Student: A lone histidine sits among the arginines of this site on small ribosomal subunit protein bS20 from Neorickettsia sennetsu.

The target is: MANTASAKKMVRKIKRRTLVNKMRMSRIRTFVRKVRKAIAVGPKSAAAEALRVAQPEIHRGVTKGVLHKNRAARIVSRLSGHIKKMA

The starting 84-residue minibinder is: LEKLIKKVKKELEELVEEVKKKGSEEYYEDAKKLVQDFVDEVKDFVKKSKGTMSDEELEKYILDKGSRVKEEMKEMLDELKAAQ

The predicted pose of the binder on its target:
């Protein structure tokens, strides 16, 4: 009885945590997409501002454990490099 | 100019299909939005600039922006490969 109720509570907790992590990653991808758009079609200043806004969101993903630190660093480095190449 | 935009859009859509084949629905959605944002931005710019810029200048603009979008989509494909 108590063991069965505890198992059901655990399943609900895991499902809720999984959904939250999915939403955290989705939010990060939205900010990264805005940077990519600004690199492609906007002026360099817009791309730099978009990256400046995206960096704390990417960092939060690392802090929350949904994004590995090395992957986050690579994403920022590649976006920054593309912005640097902009005229 | 619409003919050039359509040609560039088609080239970008080929990359979108490549992203789709890699099996990531979230990257596929991002790639589709990037192409749509390109089309919308370029069409709006051309419409507003036609009386101010030559057709040659507008063609260079379209090709430059298309190249930038292509580069960003290739980065998305690289991220898909690295996510394995």
């Amino acid at each position: 009885m108590a063991n069965t109720a505890s198992a059901k509570k655990m399943v609900r907790k895991i499902k809720r945590r999984t959904l939250v992590n999915k939403m955290r990653m989705s939010r990060i991808r939205t900010f990264v997409r805005k940077v990519r758009k600004a690199i492609a079609v906007g002026p360099k200043s817009a791309a730099a501002e978009a990256l400046r806004v995206a960096q704390p969101e990417i960092h939060r993903g690392v802090t929350k454990g949904v994004l590995h630190k090395n992957r986050a660093a690579r994403i920022v480095s590649r976006l920054s490099g593309h912005i640097k190449k902009m005229a | 100019l619409e003919k050039l935009i359509k040609k560039v859009k088609k080239e970008l859509e080929e990359l979108v299909e490549e992203v789709k084949k890699k099996g990531s629905e979230e990257y596929y959605e991002d790639a589709k939005k990037l192409v749509q944002d390109f089309v919308d931005e370029v069409k709006d710019f051309v419409k507003k600039s036609k009386g101010t810029m030559s057709d040659e200048e507008l063609e260079k603009y379209i090709l430059d922006k298309g190249s930038r979008v292509k580069e960003e989509m290739k980065e998305m494909l690289d991220e898909l490969k690295a996510a394995q």

How should I read each round's comparison with the parent sequence, the best design so far?

Tutor: Structures and outcomes alike are a model's plausible guesses, not measurements.

Student: On binder helix 2, E26 rests against target R29 and L34 against target K37. Would binding be better or worse after E26->H and L34->Y?

Tutor: Worse, the prediction suggests, with no reliable pose. Losing an acid near arginine or adding a bulky ring could be responsible.

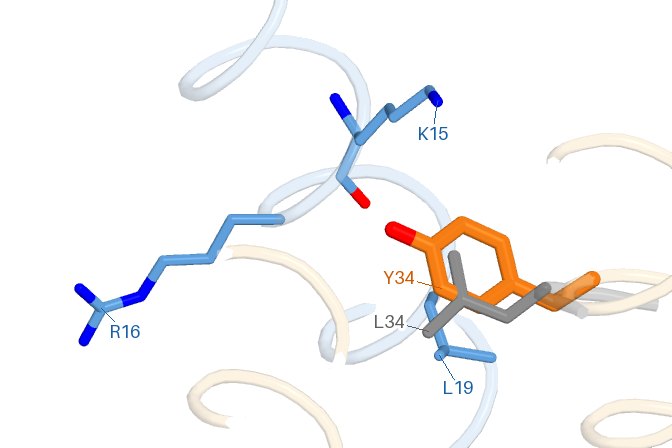
L34->Y with target K15, R16 and L19, the old binder overlaid on the new pose (old side chain gray, new orange, target residues blue). Each close-up shows one of several predicted models, with close polar atoms joined by dashes; some don't hold up in repeat predictions, and the text doesn't count them.

Student: Binder Y27 touches target R29 and hydrogen-bonds to target R71, while binder K33 lies against the like-charged target R33. Are Y27->H and K33->D predicted to strengthen or weaken binding?

Tutor: Predicted to weaken it. The pose is uncertain, but losing tyrosine may outweigh any relief from repulsion.

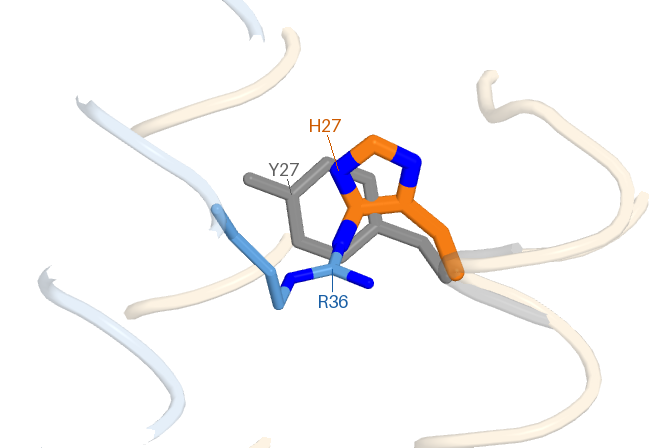
Y27->H with target R36, the old binder overlaid on the new pose.

Student: On helix 3, binder R68 touches target A40. Binder E72 contacts target I39, pairs with target R36 and hydrogen-bonds to the histidine, target H82. Do R68->D and E72->D make a stronger binder or a weaker one?

Tutor: A weaker one, as modelled, without a dependable pose. Apparently extra negative charge does not automatically suit this basic target.

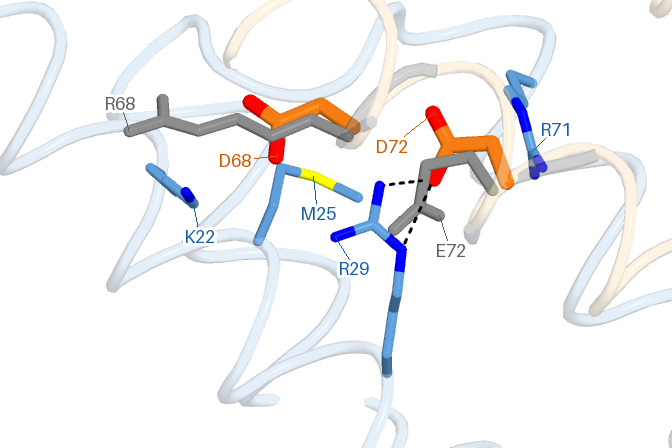
R68->D and E72->D with target K22, M25, R29 and R71, the old binder overlaid on the new pose.

Student: Binder E13, on helix 1, has no lasting target contact, whereas Y27 meets target R29 and R71. Better or worse after E13->K and Y27->T?

Tutor: Predicted worse, with no clear placement. Both rounds replacing Y27 suffer, hinting that its ring matters here, though neither isolates it.

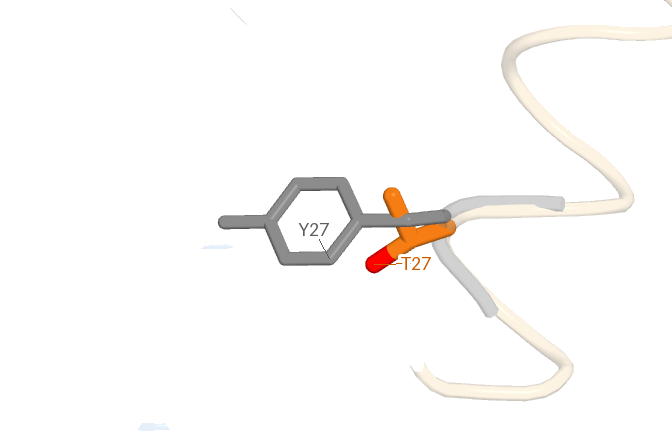
Y27->T, with the old binder overlaid on the new pose.

Student: Binder E72 and E75 form salt bridges with target R36 and R78 respectively, and both hydrogen-bond to target H82. Should E72->V and E75->D strengthen or weaken binding?

Tutor: They are predicted to strengthen it, and both enter the parent sequence. V72 nestles against target R36 and I39, D75 touches target R78 and keeps the histidine bond, and binder E71 now bonds to that histidine too. Valine may suit the nonpolar surface of isoleucine and the arginine stem, though either substitution could deserve credit.

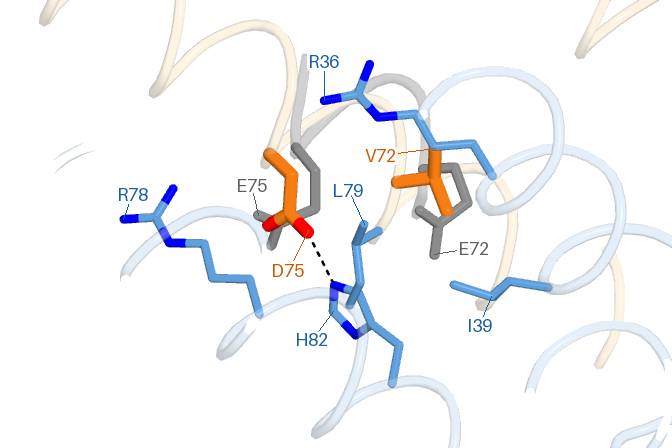
E72->V and E75->D with target R36, I39, R78 and H82.

Student: Binder E41 touches target V41, and binder A82, near the end of helix 3, has no steady partner. Would E41->I and A82->E bind better or worse?

Tutor: Slightly better in the prediction, so both are kept. I41 meets target V41, and E82 forms salt bridges with target R74 and R78. Either the nonpolar match or the charge pairing could help.

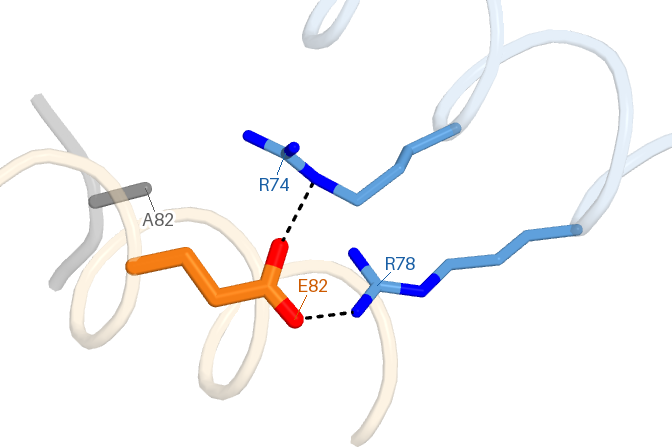
A82->E with target R74 and R78.

Student: Binder L34 starts out against target K37, and E82 now holds those two arginines. Are L34->I and E82->A expected to strengthen or weaken binding?

Tutor: Expected to weaken it greatly, leaving no trustworthy pose. Alanine cannot form salt bridges, and beta-branched isoleucine may fit the helix less well than leucine.

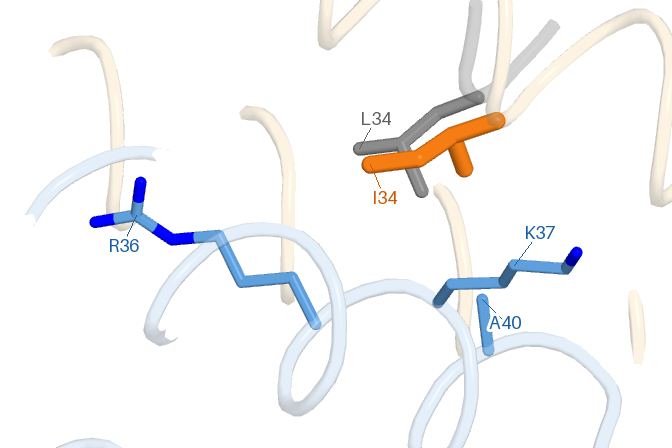
L34->I with target R36, K37 and A40.

Student: Binder D37 pairs with target K37, and binder E79 with target R36. Stronger or weaker with D37->K and E79->Q?

Tutor: A far weaker predicted binder, with no settled pose. Two acids disappear, and the new lysine probably repels the target's.

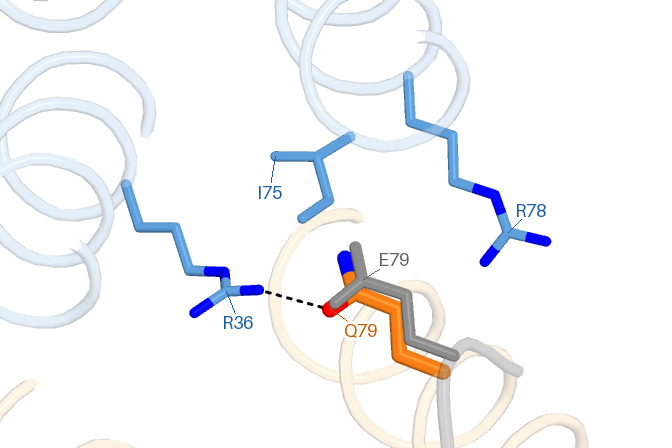
E79->Q with target R36, I75 and R78.

Student: Binder E26 touches target R29, while R68 meets target A40 and bonds to the backbone of target G42. Better or worse after E26->D and R68->I?

Tutor: Neither; predicted binding is similar, so the parent sequence stays. D26 forms a salt bridge with target R29, while I68 only grazes target I39 and M86. A gain and a loss may cancel.

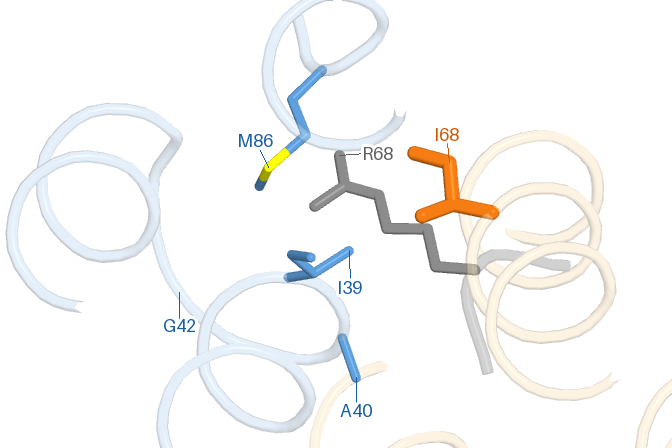
R68->I with target I39, A40, G42 and M86.

Student: With binder E26 against target R29 and E82 bridging target R74 and R78, should E26->Q and E82->W strengthen or weaken binding?

Tutor: They are predicted to weaken it. Q26 hydrogen-bonds to target R29, and W82 lies against target R71 and R74, but that packing seems a poor replacement for charge pairing.

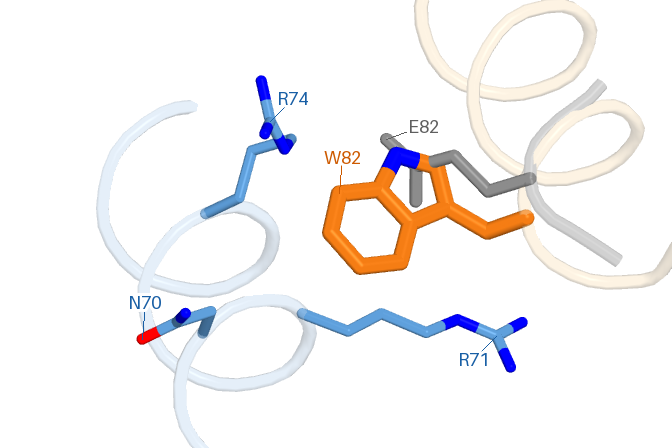
E82->W with target N70, R71 and R74, the old binder overlaid on the new pose.

Student: Binder E26 contacts target R29, but V35 has no regular target partner. Do E26->D and V35->A give a stronger or weaker binder?

Tutor: Neither; computed binding is equivalent, and they are not kept. D26 stays against target R29, adding a backbone hydrogen bond, and A35 remains off the interface, so little seems to change.

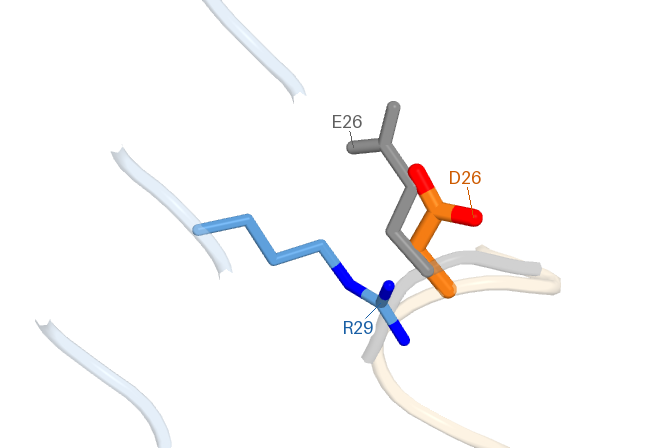
E26->D with target R29.

Student: Binder E29 has no stable target contact, and D37 pairs with target K37. Better or worse after E29->W and D37->Q?

Tutor: Neither, it is expected to be similar, and the parent sequence stands. W29 finds no partner, while Q37 still touches target K37, suggesting that this salt bridge is dispensable.

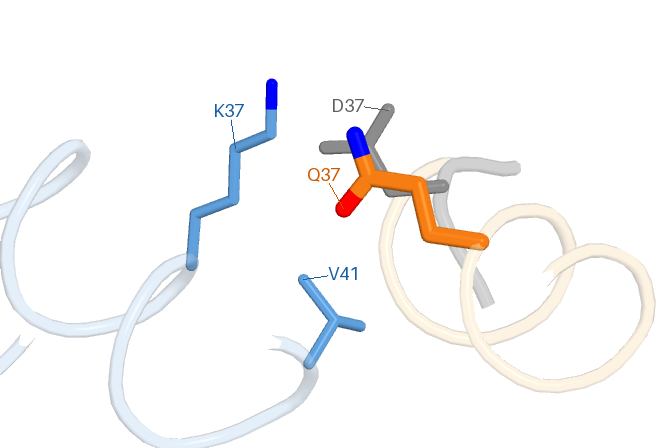
D37->Q with target K37 and V41.

Student: Binder D37 has that same bridge, while E71 touches target H82 and pairs with target K85. Are D37->L and E71->G predicted to strengthen or weaken binding?

Tutor: Predicted to strengthen it greatly, and both are carried forward. L37 covers target K37 and V41, G71 hydrogen-bonds to target H82 through its backbone, and binder K65 and R68 bond to the target backbone at V41 and I39. Leucine probably suits the valine and the lysine's hydrocarbon stem, while glycine may allow a closer approach.

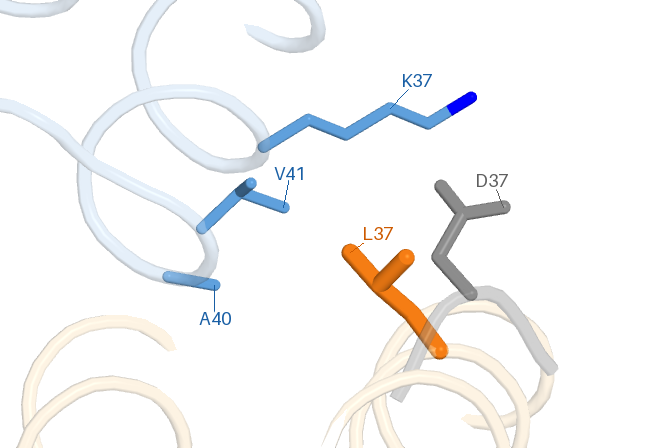
D37->L with target K37, A40 and V41.

Student: Binder R68 now contacts target I39 and A40, and V72 meets target R36 and I39. Stronger or weaker with R68->I and V72->I?

Tutor: Much weaker, as modelled. Both isoleucines touch target I39, and I72 still meets target R36, but the hydrogen bonds from binder positions 68 and 71 vanish. Since R68->I is tolerated in an earlier pairing, crowding at 72 is plausible, though R68 may matter more in this parent sequence.

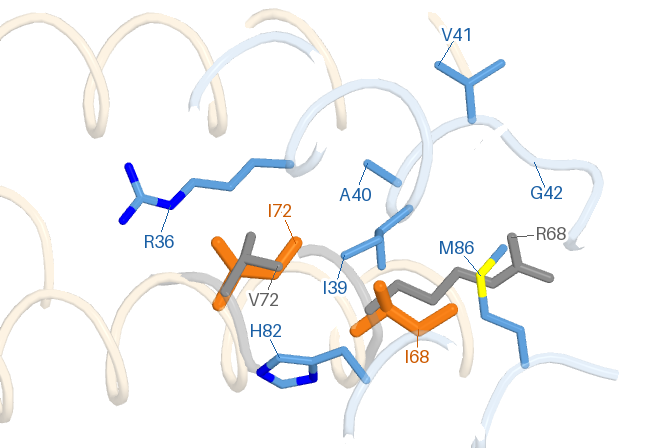
R68->I and V72->I with target R36, I39, A40 and H82.

Student: Binder Y27 now merely brushes target R36, and L37 rests on target K37 and V41. Better or worse after Y27->H and L37->D?

Tutor: Far worse, by prediction. H27 has no steady contact. D37 regains its bridge to target K37, but binder K65 and R68 lose their backbone bonds to target V41 and I39. Losing leucine's packing is the likelier cause, although it is not isolated.

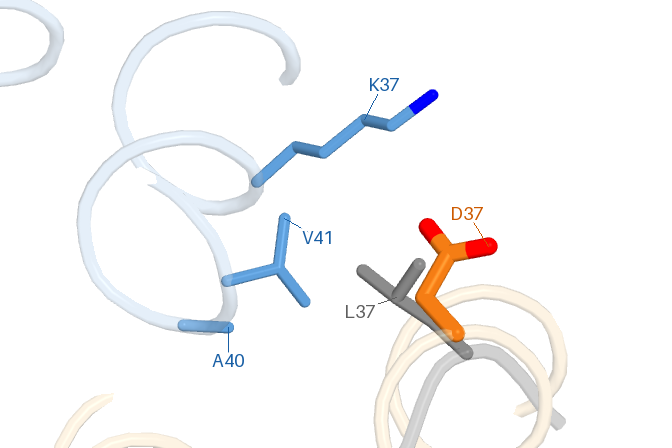
L37->D with target K37, A40 and V41.

Student: Which design is best overall?

Tutor: The one carrying D37->L, E41->I, E71->G, E72->V, E75->D and A82->E. It has a confidently modelled interface and is predicted to bind far better than the start.

Its sequence is: LEKLIKKVKKELEELVEEVKKKGSEEYYEDAKKLVQLFVDIVKDFVKKSKGTMSDEELEKYILDKGSRVKGVMKDMLDELKEAQ

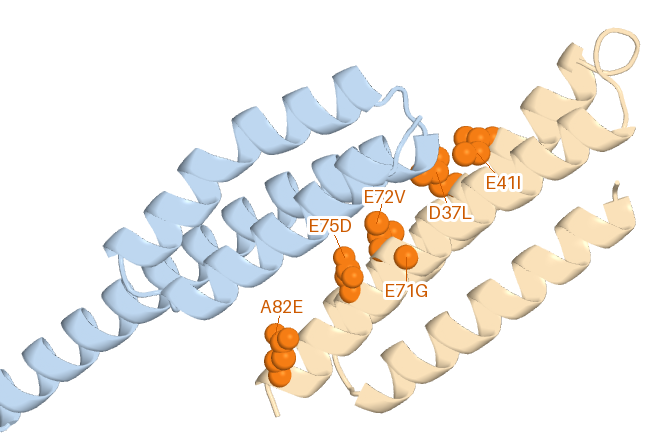
The final complex, with the target pale blue, the binder pale orange and side chains that differ from the start as orange spheres.

Student: So what does this target want?

Tutor: The predictions favor a nonpolar centre: binder L37 and I41 around target V41, with V72 and M76 against target R36. Acids flank it, with binder E26, D30 and E79 pairing with target R29, R33 and R36 respectively, and binder E82 with target R74 and R78. Binder G71 and D75 hydrogen-bond to target H82, while the long K65 and R68 reach the target backbone.

Because the substitutions come in pairs, the warnings are tentative. On the binder, the predictions favor avoiding charge at 37, extra bulk at 72, replacement of L34, and loss of the acids at 79 and 82.